Designing a minibinder against a Crocinitomicaceae deaminase

A tyrosine juts from the target's N-terminal strand, near a patch of nonpolar side chains and loops. The target is a CMP/dCMP-type deaminase domain-containing protein from Crocinitomicaceae, and the binder has 67 residues. All structures and binding effects here are computed predictions, and none comes from a laboratory measurement.

Target sequence: MKHTLTVQYEIIEHWSELNEQEQLLVKKAQEASLKAYAPYSNFLVGASVLLQNGEIVTGNNQENIAYPSGLCAERVALFYVGANYPDQAVQTLVVVAKGTLVKPEDCISPCGSCRQVIAESEFRQKRPIRMILVAQNGRTFVFDKASDLLVFPFGMD

Starting binder: RKVTLTIEIDEEYPGYYIVRVHNRDDDDGSDRYMDLTIDPYGNIYDDDGYEYDADDLFDLIFDFISN

A model of the two together, with the target as the first chain:
């Protein structure tokens, strides 16, 4: 009858308070976002993925005039990982964005397709993916595992 | 600071769901609520009566946690 779900997350004033490896991931995601192809939204998204072996993979959004043909930053990075590091677990996923579509302090919402891909990646590898979502002003939202953020794609209640 | 998010879903009338999203700051105990109603067609209504499409639920919750 009543269903209850509880998630704990952390809000950090600025990503510069993250550890050095995570700060590197943020910087790499920011660099990747500058190369995004986003002429239709002007919303530049970058992603960085840390693998368990220490490798870092980046992605950025690639828009298309036929919207279904576009690819979000997270999927660009995660599909590259699947293609080139199929045996490596994803440890951390960082997402940054820049544009006027959201307030500077607001948490960046992963798109529906990205939520599904992230959820399956975590489930398949059987190890949590730490999620770090960086707002434009540097405010940072941290989830210890992607399922905490992405429980919504599978039956939000 | 750490925040605890709680989502409760209750069927108040057949096919109508009340969704209560509760956000509590674990350090100072302050909290916020967002109440949503989901009708039998999947439409979402907030406390002010604004209607959202069924696909907006995740975005509404995500916007809420951003405050």
């Amino acid at each position: 009858m009543k269903h209850t779900l509880t998630v704990q997350y952390e809000i950090i004033e600025h990503w510069s308070e993250l550890n050095e490896q995570e700060q590197l991931l943020v910087k790499k995601a920011q660099e990747a976002s500058l190369k995004a192809y986003a002429p239709y939204s002007n919303f530049l998204v970058g992603a960085s993925v840390l693998l368990q072996n220490g490798e870092i993979v980046t992605g950025n959004n690639q828009e298309n005039i036929a919207y279904p043909s576009g690819l979000c930053a997270e999927r660009v990075a995660l599909f590259y990982v699947g293609a080139n590091y199929p045996d490596q677990a994803v440890q951390t996923l960082v997402v940054v964005a820049k544009g006027t579509l959201v307030k500077p302090e607001d948490c960046i919402s992963p798109c529906g397709s990205c939520r599904q891909v992230i959820a399956e990646s975590e489930f398949r590898q059987k190890r949590p993916i730490r999620m770090i979502l960086v707002a434009q002003n540097g405010r940072t939202f941290v989830f210890d595992k992607a399922s905490d953020l992405l429980v919504f794609p599978f039956g939000m209640d | 600071r750490k925040v605890t998010l709680t989502i409760e879903i209750d069927e108040e009338y057949p096919g109508y769901y009340i969704v209560r999203v509760h956000n509590r700051d674990d350090d100072d105990g302050s909290d916020r609520y967002m109440d949503l109603t989901i009708d039998p067609y999947g439409n979402i209504y907030d406390d002010d009566g604004y209607e959202y499409d069924a696909d907006d639920l995740f975005d509404l919750i995500f916007d809420f946690i951003s405050n």

The binder's first strand pairs with the target's N-terminal strand, while its helix lies across the neighbouring patch. Each round applies several mutations to the baseline, the best design so far, so explanations are inferences. Target residues are always marked as such; all others are the binder's.

1. Problem: Strand residue L5 touches target Y9. In the helix, F58 rests against target R115, and F62 nestles among target C107, I108, S109, P110, L133 and L149. Would L5→F, F58→R and F62→I tighten or loosen the predicted grip? Solution: Loosen it greatly, leaving no reliable pose. Arginine may repel target R115, and isoleucine may underfill the pocket around F62.

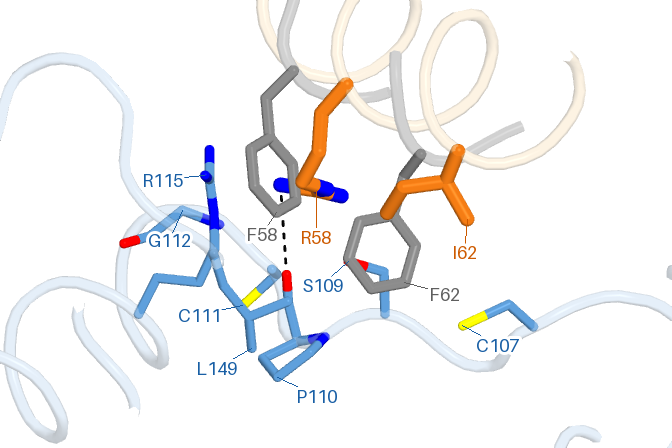
F58→R and F62→I near target C107, S109, R115 and L149, with old side chains gray, new ones orange and target residues blue. These views use one predicted model apiece and draw its polar contacts as dashes; the text counts only contacts that most of the models share.

2. Problem: On the strand, V3 touches target Y9 and I11, and E8 forms a salt bridge with target K2. Would V3→F and E8→N, with F58→I beside target R115, hurt the grip? Solution: Yes, predicted binding is far weaker, and the binder's placement is uncertain. Crowding at position 3 or the missing charge pair could contribute.

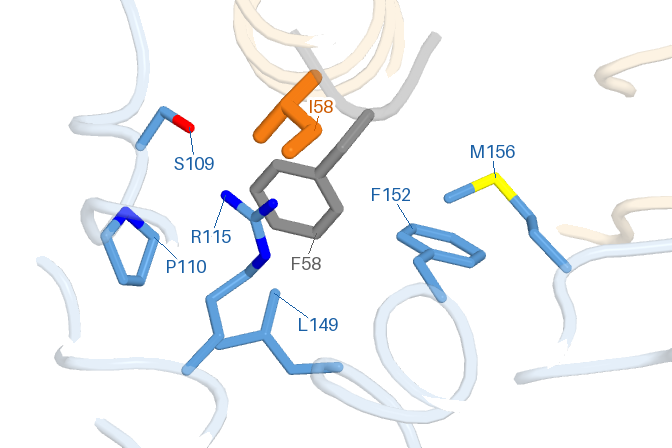
F58→I, overlaid on the earlier pose, near target S109, R115 and F152.

3. Problem: R1 lies against target I11, close to the like charge of target R139, while V21 and M34, on other strands, make no steady contact. What's the verdict on R1→S, V21→L and M34→Q? Solution: Strongly unfavourable in the prediction, with no dependable pose. The contacts offer no explanation, though a disturbed binder fold is possible.

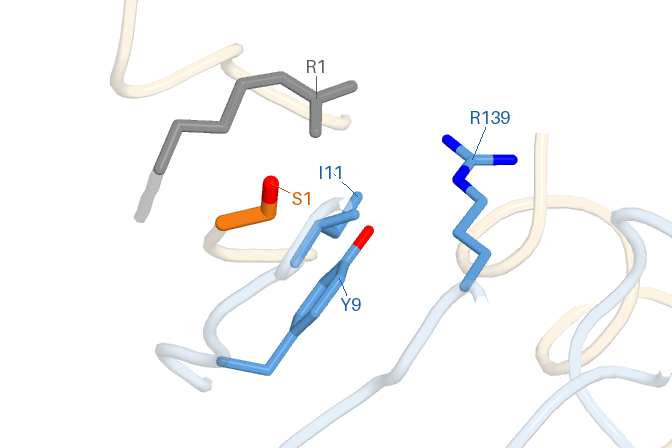
R1→S, overlaid on the earlier pose, near target Y9, I11 and R139.

4. Problem: T6 skims the target strand, I9 pairs through its backbone with target H3, and helix residue I61 touches target F152. Would T6→K, I9→Q and I61→F tighten or loosen the grip? Solution: Loosen it sharply, as modelled, and no trustworthy pose emerges. Replacing β-branched residues may unsettle the strand, or the ring may crowd target F152.

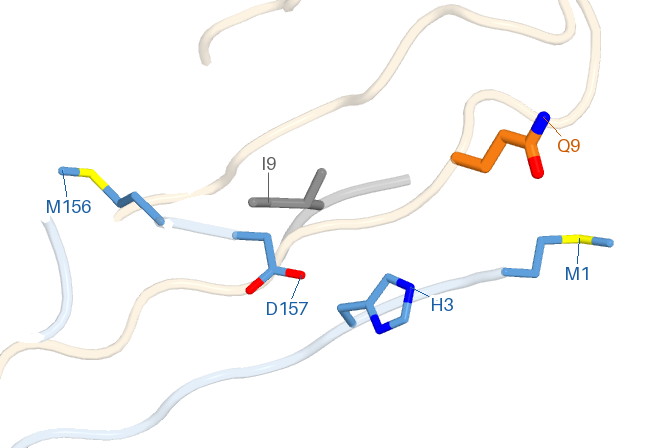
I9→Q, overlaid on the earlier pose, near target M1, H3 and M156.

5. Problem: Would I9→Q opposite target H3, F58→D beside target R115 and F62→V in the pocket hurt the grip? Solution: Yes, predicted binding falls steeply, and the binder finds no clear position. Any attraction between aspartate and target R115 apparently cannot offset the other changes, which strip away much nonpolar surface.

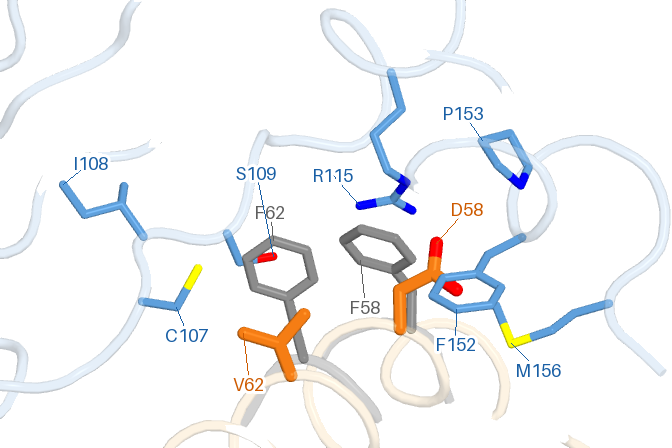
F62→V and F58→D, overlaid on the earlier pose, near target I108, S109 and R115.

6. Problem: On the strand, I7 touches target F152 and E11 grazes target M1. What's the verdict on I7→M and E11→S, with F62→Y in the pocket? Solution: Very unfavourable for computed binding, again without a credible pose. Tyrosine keeps the ring, but its hydroxyl may be costly to bury.

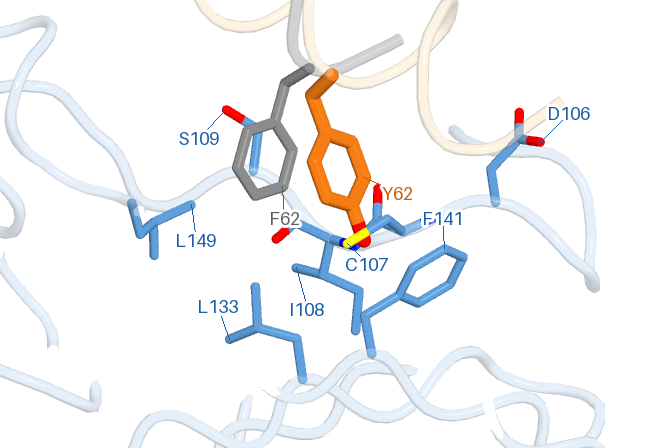
F62→Y, overlaid on the earlier pose, near target C107, L133 and L149.

7. Problem: R1 sits near target R139, V3 against target Y9 and I11, and F58 against target R115. Would R1→S, V3→M and F58→H tighten or loosen the grip? Solution: Tighten it, by prediction, and all three enter the baseline. H58 hydrogen-bonds to target S109 and R115 and touches target F152, so a polar ring seems to suit this mixed surface. M3 keeps valine's contacts. S1 removes a likely repulsion, although that did not rescue round 3.

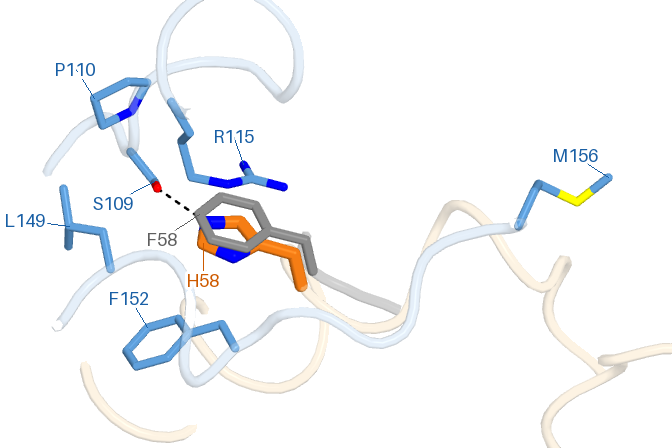
F58→H near target S109, R115 and F152.

8. Problem: Strand residues E12 and N43 have no steady target partner, and S66, at the helix end, bonds through its backbone to target R139. Would E12→Q, N43→I and S66→Q hurt the grip? Solution: No, predicted binding improves, and these mutations are kept. Q66 touches target D106, C107 and F141 and hydrogen-bonds to the backbone of target C107, suggesting that its longer reach helps. F62 regains target I108, lost in round 7, while H58 loses its bond to target R115.

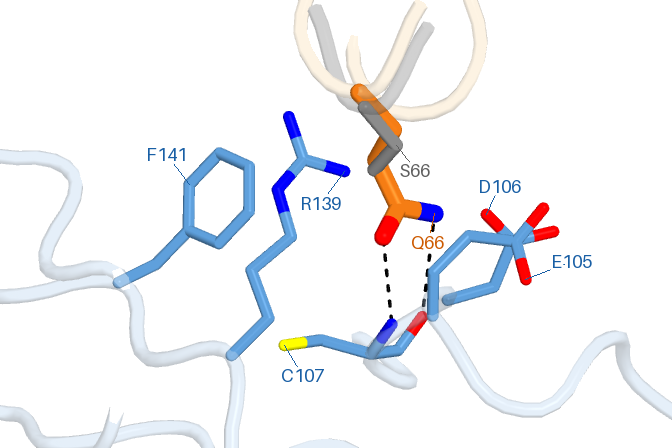
S66→Q near target D106, C107, R139 and F141.

9. Problem: T6 skims the target strand, F62 fills the pocket, and helix residue I65 touches target Y9 and F141. What's the verdict on T6→I, F62→Y and I65→V? Solution: Unfavourable, with weaker predicted binding. Y62 only brushes target C107, and V65 only brushes target Y9. The hydroxyl probably fits poorly, and valine seems too short.

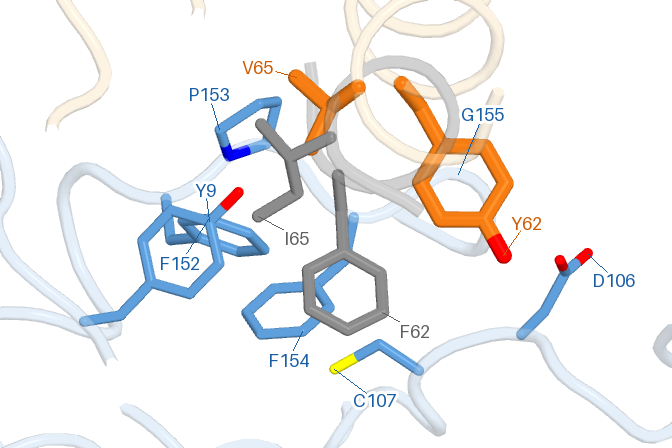
F62→Y and I65→V near target Y9, C107 and F152.

10. Problem: I7, I9 and E11 pair with the target strand, and I9 also touches target F154. Would I7→L, I9→L and E11→I, with F62→R in the pocket, tighten or loosen the grip? Solution: The model loosens it greatly. Strand pairing survives, but L9 loses target F154, and R62 merely grazes target C107 and S109. A charge is probably unwelcome in this largely nonpolar pocket.

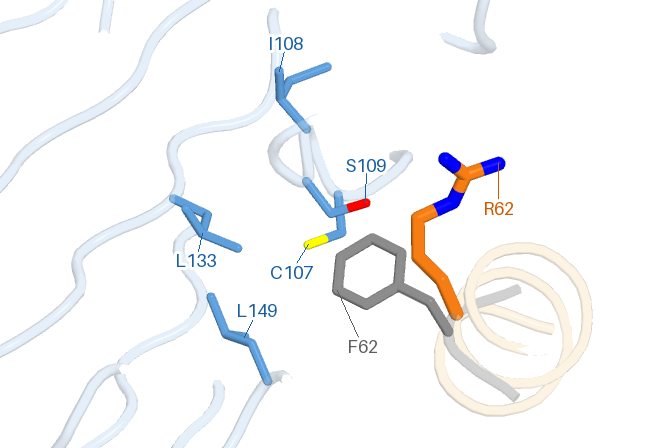
F62→R near target C107, S109, L133 and L149.

11. Problem: T4 and E8 touch the target strand only lightly. Would T4→I and E8→Y, with F62→M in the pocket, hurt the grip? Solution: Yes, binding is predicted to weaken. Y8 gains target T4, but M62 keeps only target S109. Nonpolar character alone seems insufficient without the ring's shape.

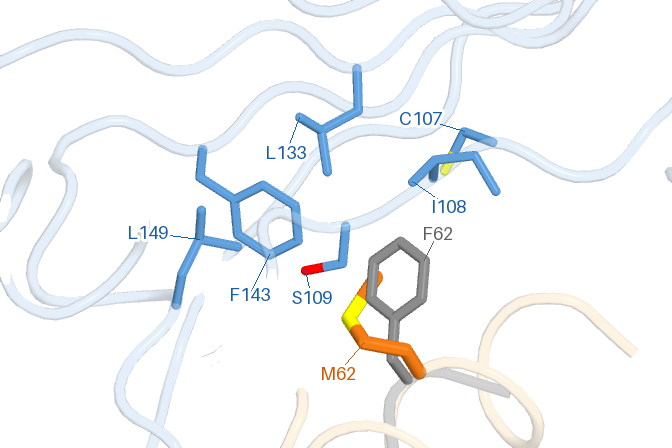
F62→M near target S109, L133 and L149.

12. Problem: M3 covers target Y9 and I11, T6 skims the target strand, and helix residue L57 brushes target F152 and F154. What's the verdict on M3→D, T6→I and L57→V? Solution: Highly unfavourable, with far weaker modelled binding. D3 loses target I11, and V57 has no steady contact. Aspartate, short and charged, likely suits neither this nonpolar spot nor a strand.

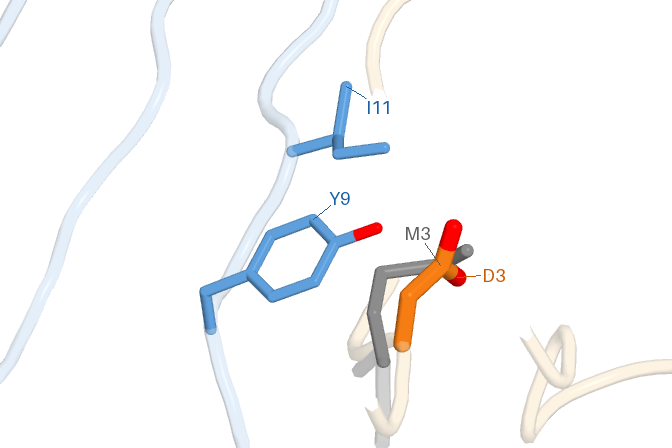
M3→D near target Y9 and I11.

13. Problem: On the second strand, N23 hydrogen-bonds to target Y9. V21, E51 and D55 make no steady contact. Would V21→L, N23→V, E51→T and D55→E tighten or loosen the grip? Solution: Tighten it, in the prediction, and the baseline takes all four. V23 only grazes target Y9, but the backbone of I65 now bonds to that tyrosine, and its side chain trades target F141 for F143. The gain may be indirect, through a better-seated helix.

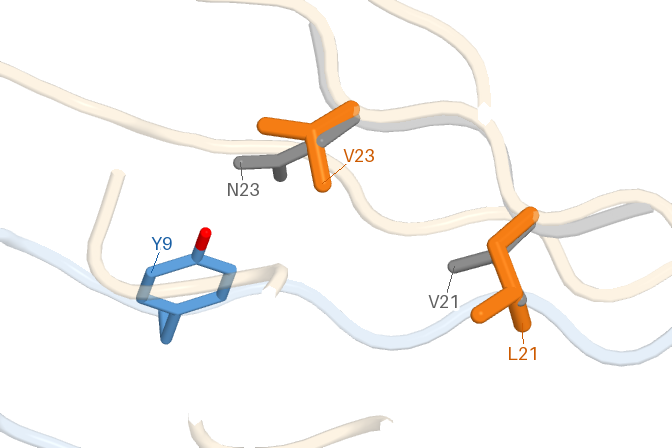
N23→V and V21→L near target Y9.

14. Problem: M3 touches target Y9 and I11, I7 touches target L5, and Q66 bonds to the backbone of target C107. Would M3→H, I7→L and Q66→K hurt the grip? Solution: Yes, computed binding weakens. H3 keeps methionine's partners, but L7 loses side-chain contact with target L5. K66 gives up target C107 for a salt bridge with target D106, possibly a poor trade.

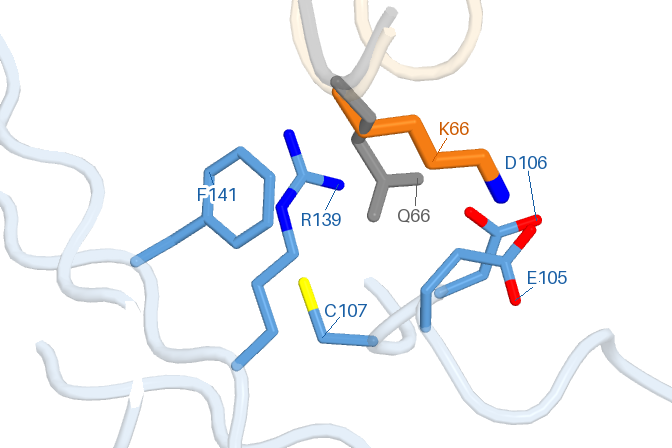
Q66→K near target D106, C107 and F141.

15. Problem: M3 covers target Y9 and I11, T6 skims the target strand, and I65 sits among target Y9, F143 and F152. What's the verdict on M3→L, T6→L and I65→V? Solution: Unfavourable, with a large predicted loss. L3 adds target E10 and L6 rests against target T4, but V65 loses both phenylalanines. Shortening this side chain probably leaves a gap.

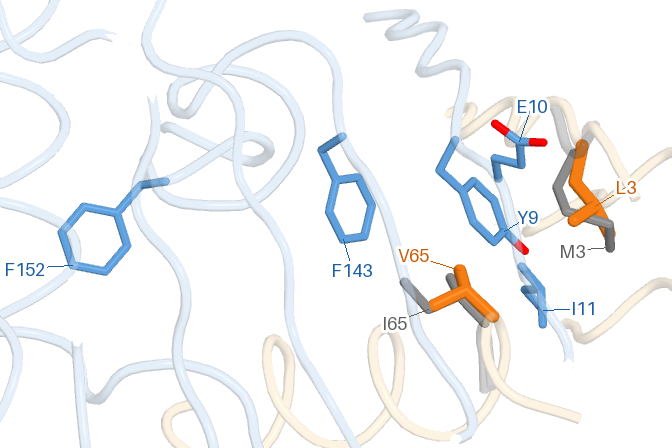
M3→L and I65→V near target Y9, I11, F143 and F152.

16. Problem: E11 pairs with target M1, L57 brushes target P153, and I65 occupies the aromatic cluster. Would E11→Q, L57→Y and I65→N tighten or loosen the grip? Solution: Loosen it greatly, the model suggests. Y57 reaches target F154, but N65 loses target F143 and F152. A small polar amide seems a poor partner for these rings.

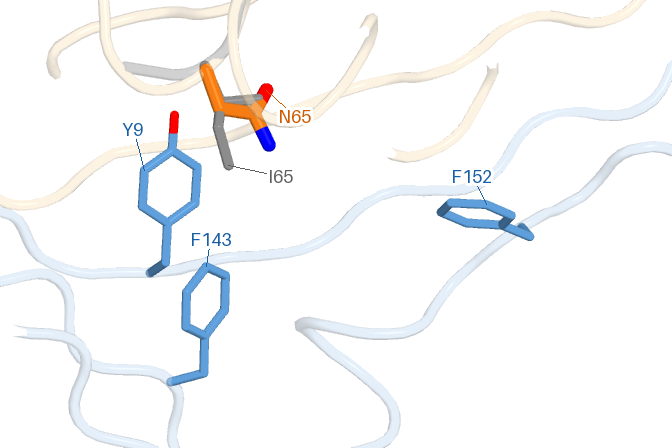
I65→N near target Y9, F143 and F152.

17. Problem: L5 touches target V7 and F152, I7 touches target L5, L57 brushes target P153, and F62 fills the pocket. Would L5→I, I7→M, L57→I and F62→E hurt the grip? Solution: Yes, severely, by prediction. E62 bonds to target S109 and forms a salt bridge with target R115, yet loses the rest of the pocket. Those polar gains, and added contacts from I5 and M7, apparently cannot replace the buried ring.

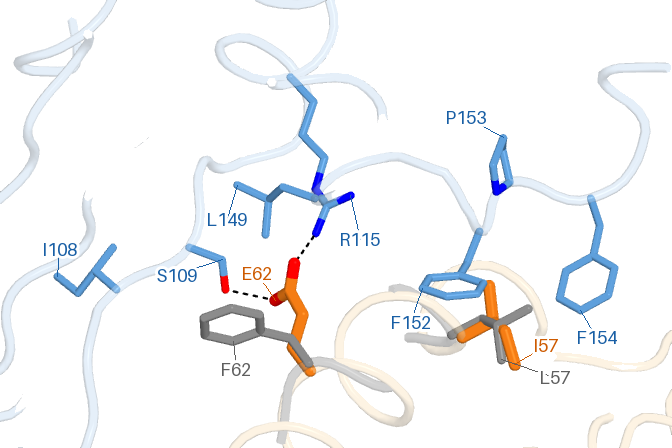
F62→E and L57→I near target S109, R115, L149 and F152.

18. Problem: L5 reaches target V7 and F152, I7 target L5, and Q66 target C107. What's the verdict on L5→V, I7→V and Q66→K? Solution: Very unfavourable for predicted binding. V5 trades target F152 for Y9, V7 loses side-chain contact with target L5, and K66 again exchanges target C107 for the salt bridge. The shorter strand residues may deepen the loss relative to round 14.

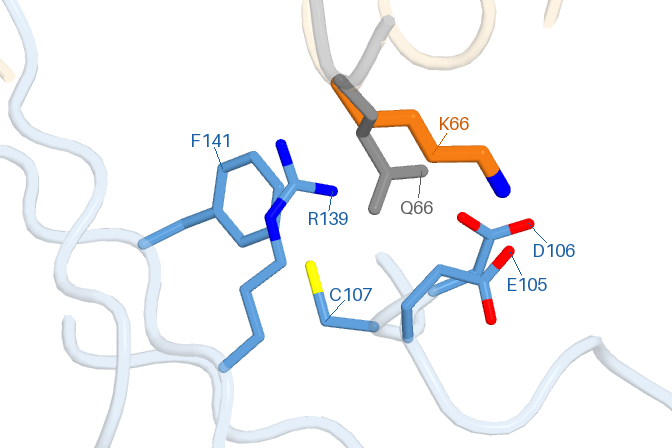
Q66→K near target D106, C107 and R139.

19. Problem: L5 touches target V7 and F152, L57 brushes target P153, and F62 fills the pocket. Would L5→F, L57→I and F62→V tighten or loosen the grip? Solution: Loosen it greatly, as computed. F5 shifts to target Y9 and I57 gains target F154, but V62 retains only target S109. The emptied pocket is a likely cause.

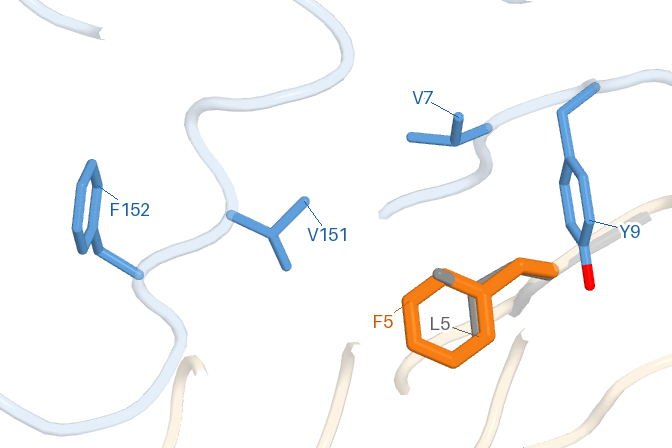
L5→F near target V7, Y9 and F152.

The best design is the one from round 13, which also carries the mutations of rounds 7 and 8. It is predicted to bind far better than the starting binder, with a confidently modelled interface.

Final binder: SKMTLTIEIDEQYPGYYIVRLHVRDDDDGSDRYMDLTIDPYGIIYDDDGYTYDAEDLHDLIFDFIQN

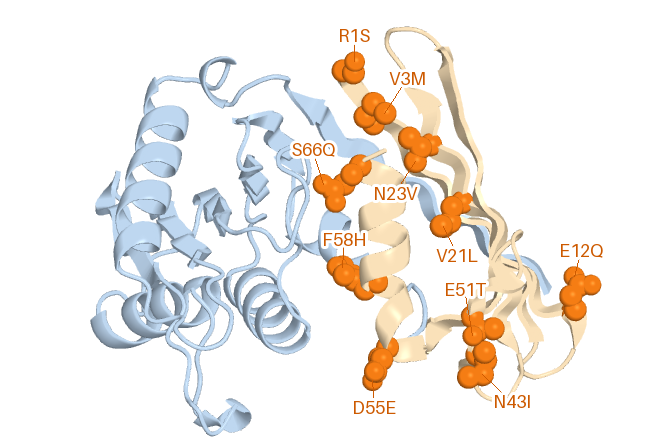
The final complex, with the target pale blue, the binder pale orange and side chains that differ from the start as orange spheres.

The predictions favor a strand whose positions 1, 3, 5, 7, 9 and 11 pair with the target's backbone from I11 back to M1. Its preferred side chains are nonpolar: methionine at 3 over target Y9 and I11, leucine at 5 against target V7 and F152, and isoleucines at 7 and 9 against target L5 and F154.

On the helix, they favor phenylalanine at 62, in the pocket lined by target I108, L133 and L149, and isoleucines at 61 and 65 against the target's aromatic rings. The borders suit polar residues that can hydrogen-bond: histidine at 58 for target S109, and glutamine at 66 for the backbone of target C107.

The predictions discourage replacing F62, shrinking I65, placing aspartate at 3, and trading close packing for salt bridges. Because no mutation is tested alone, these preferences remain inferences, best supported at positions 62 and 65.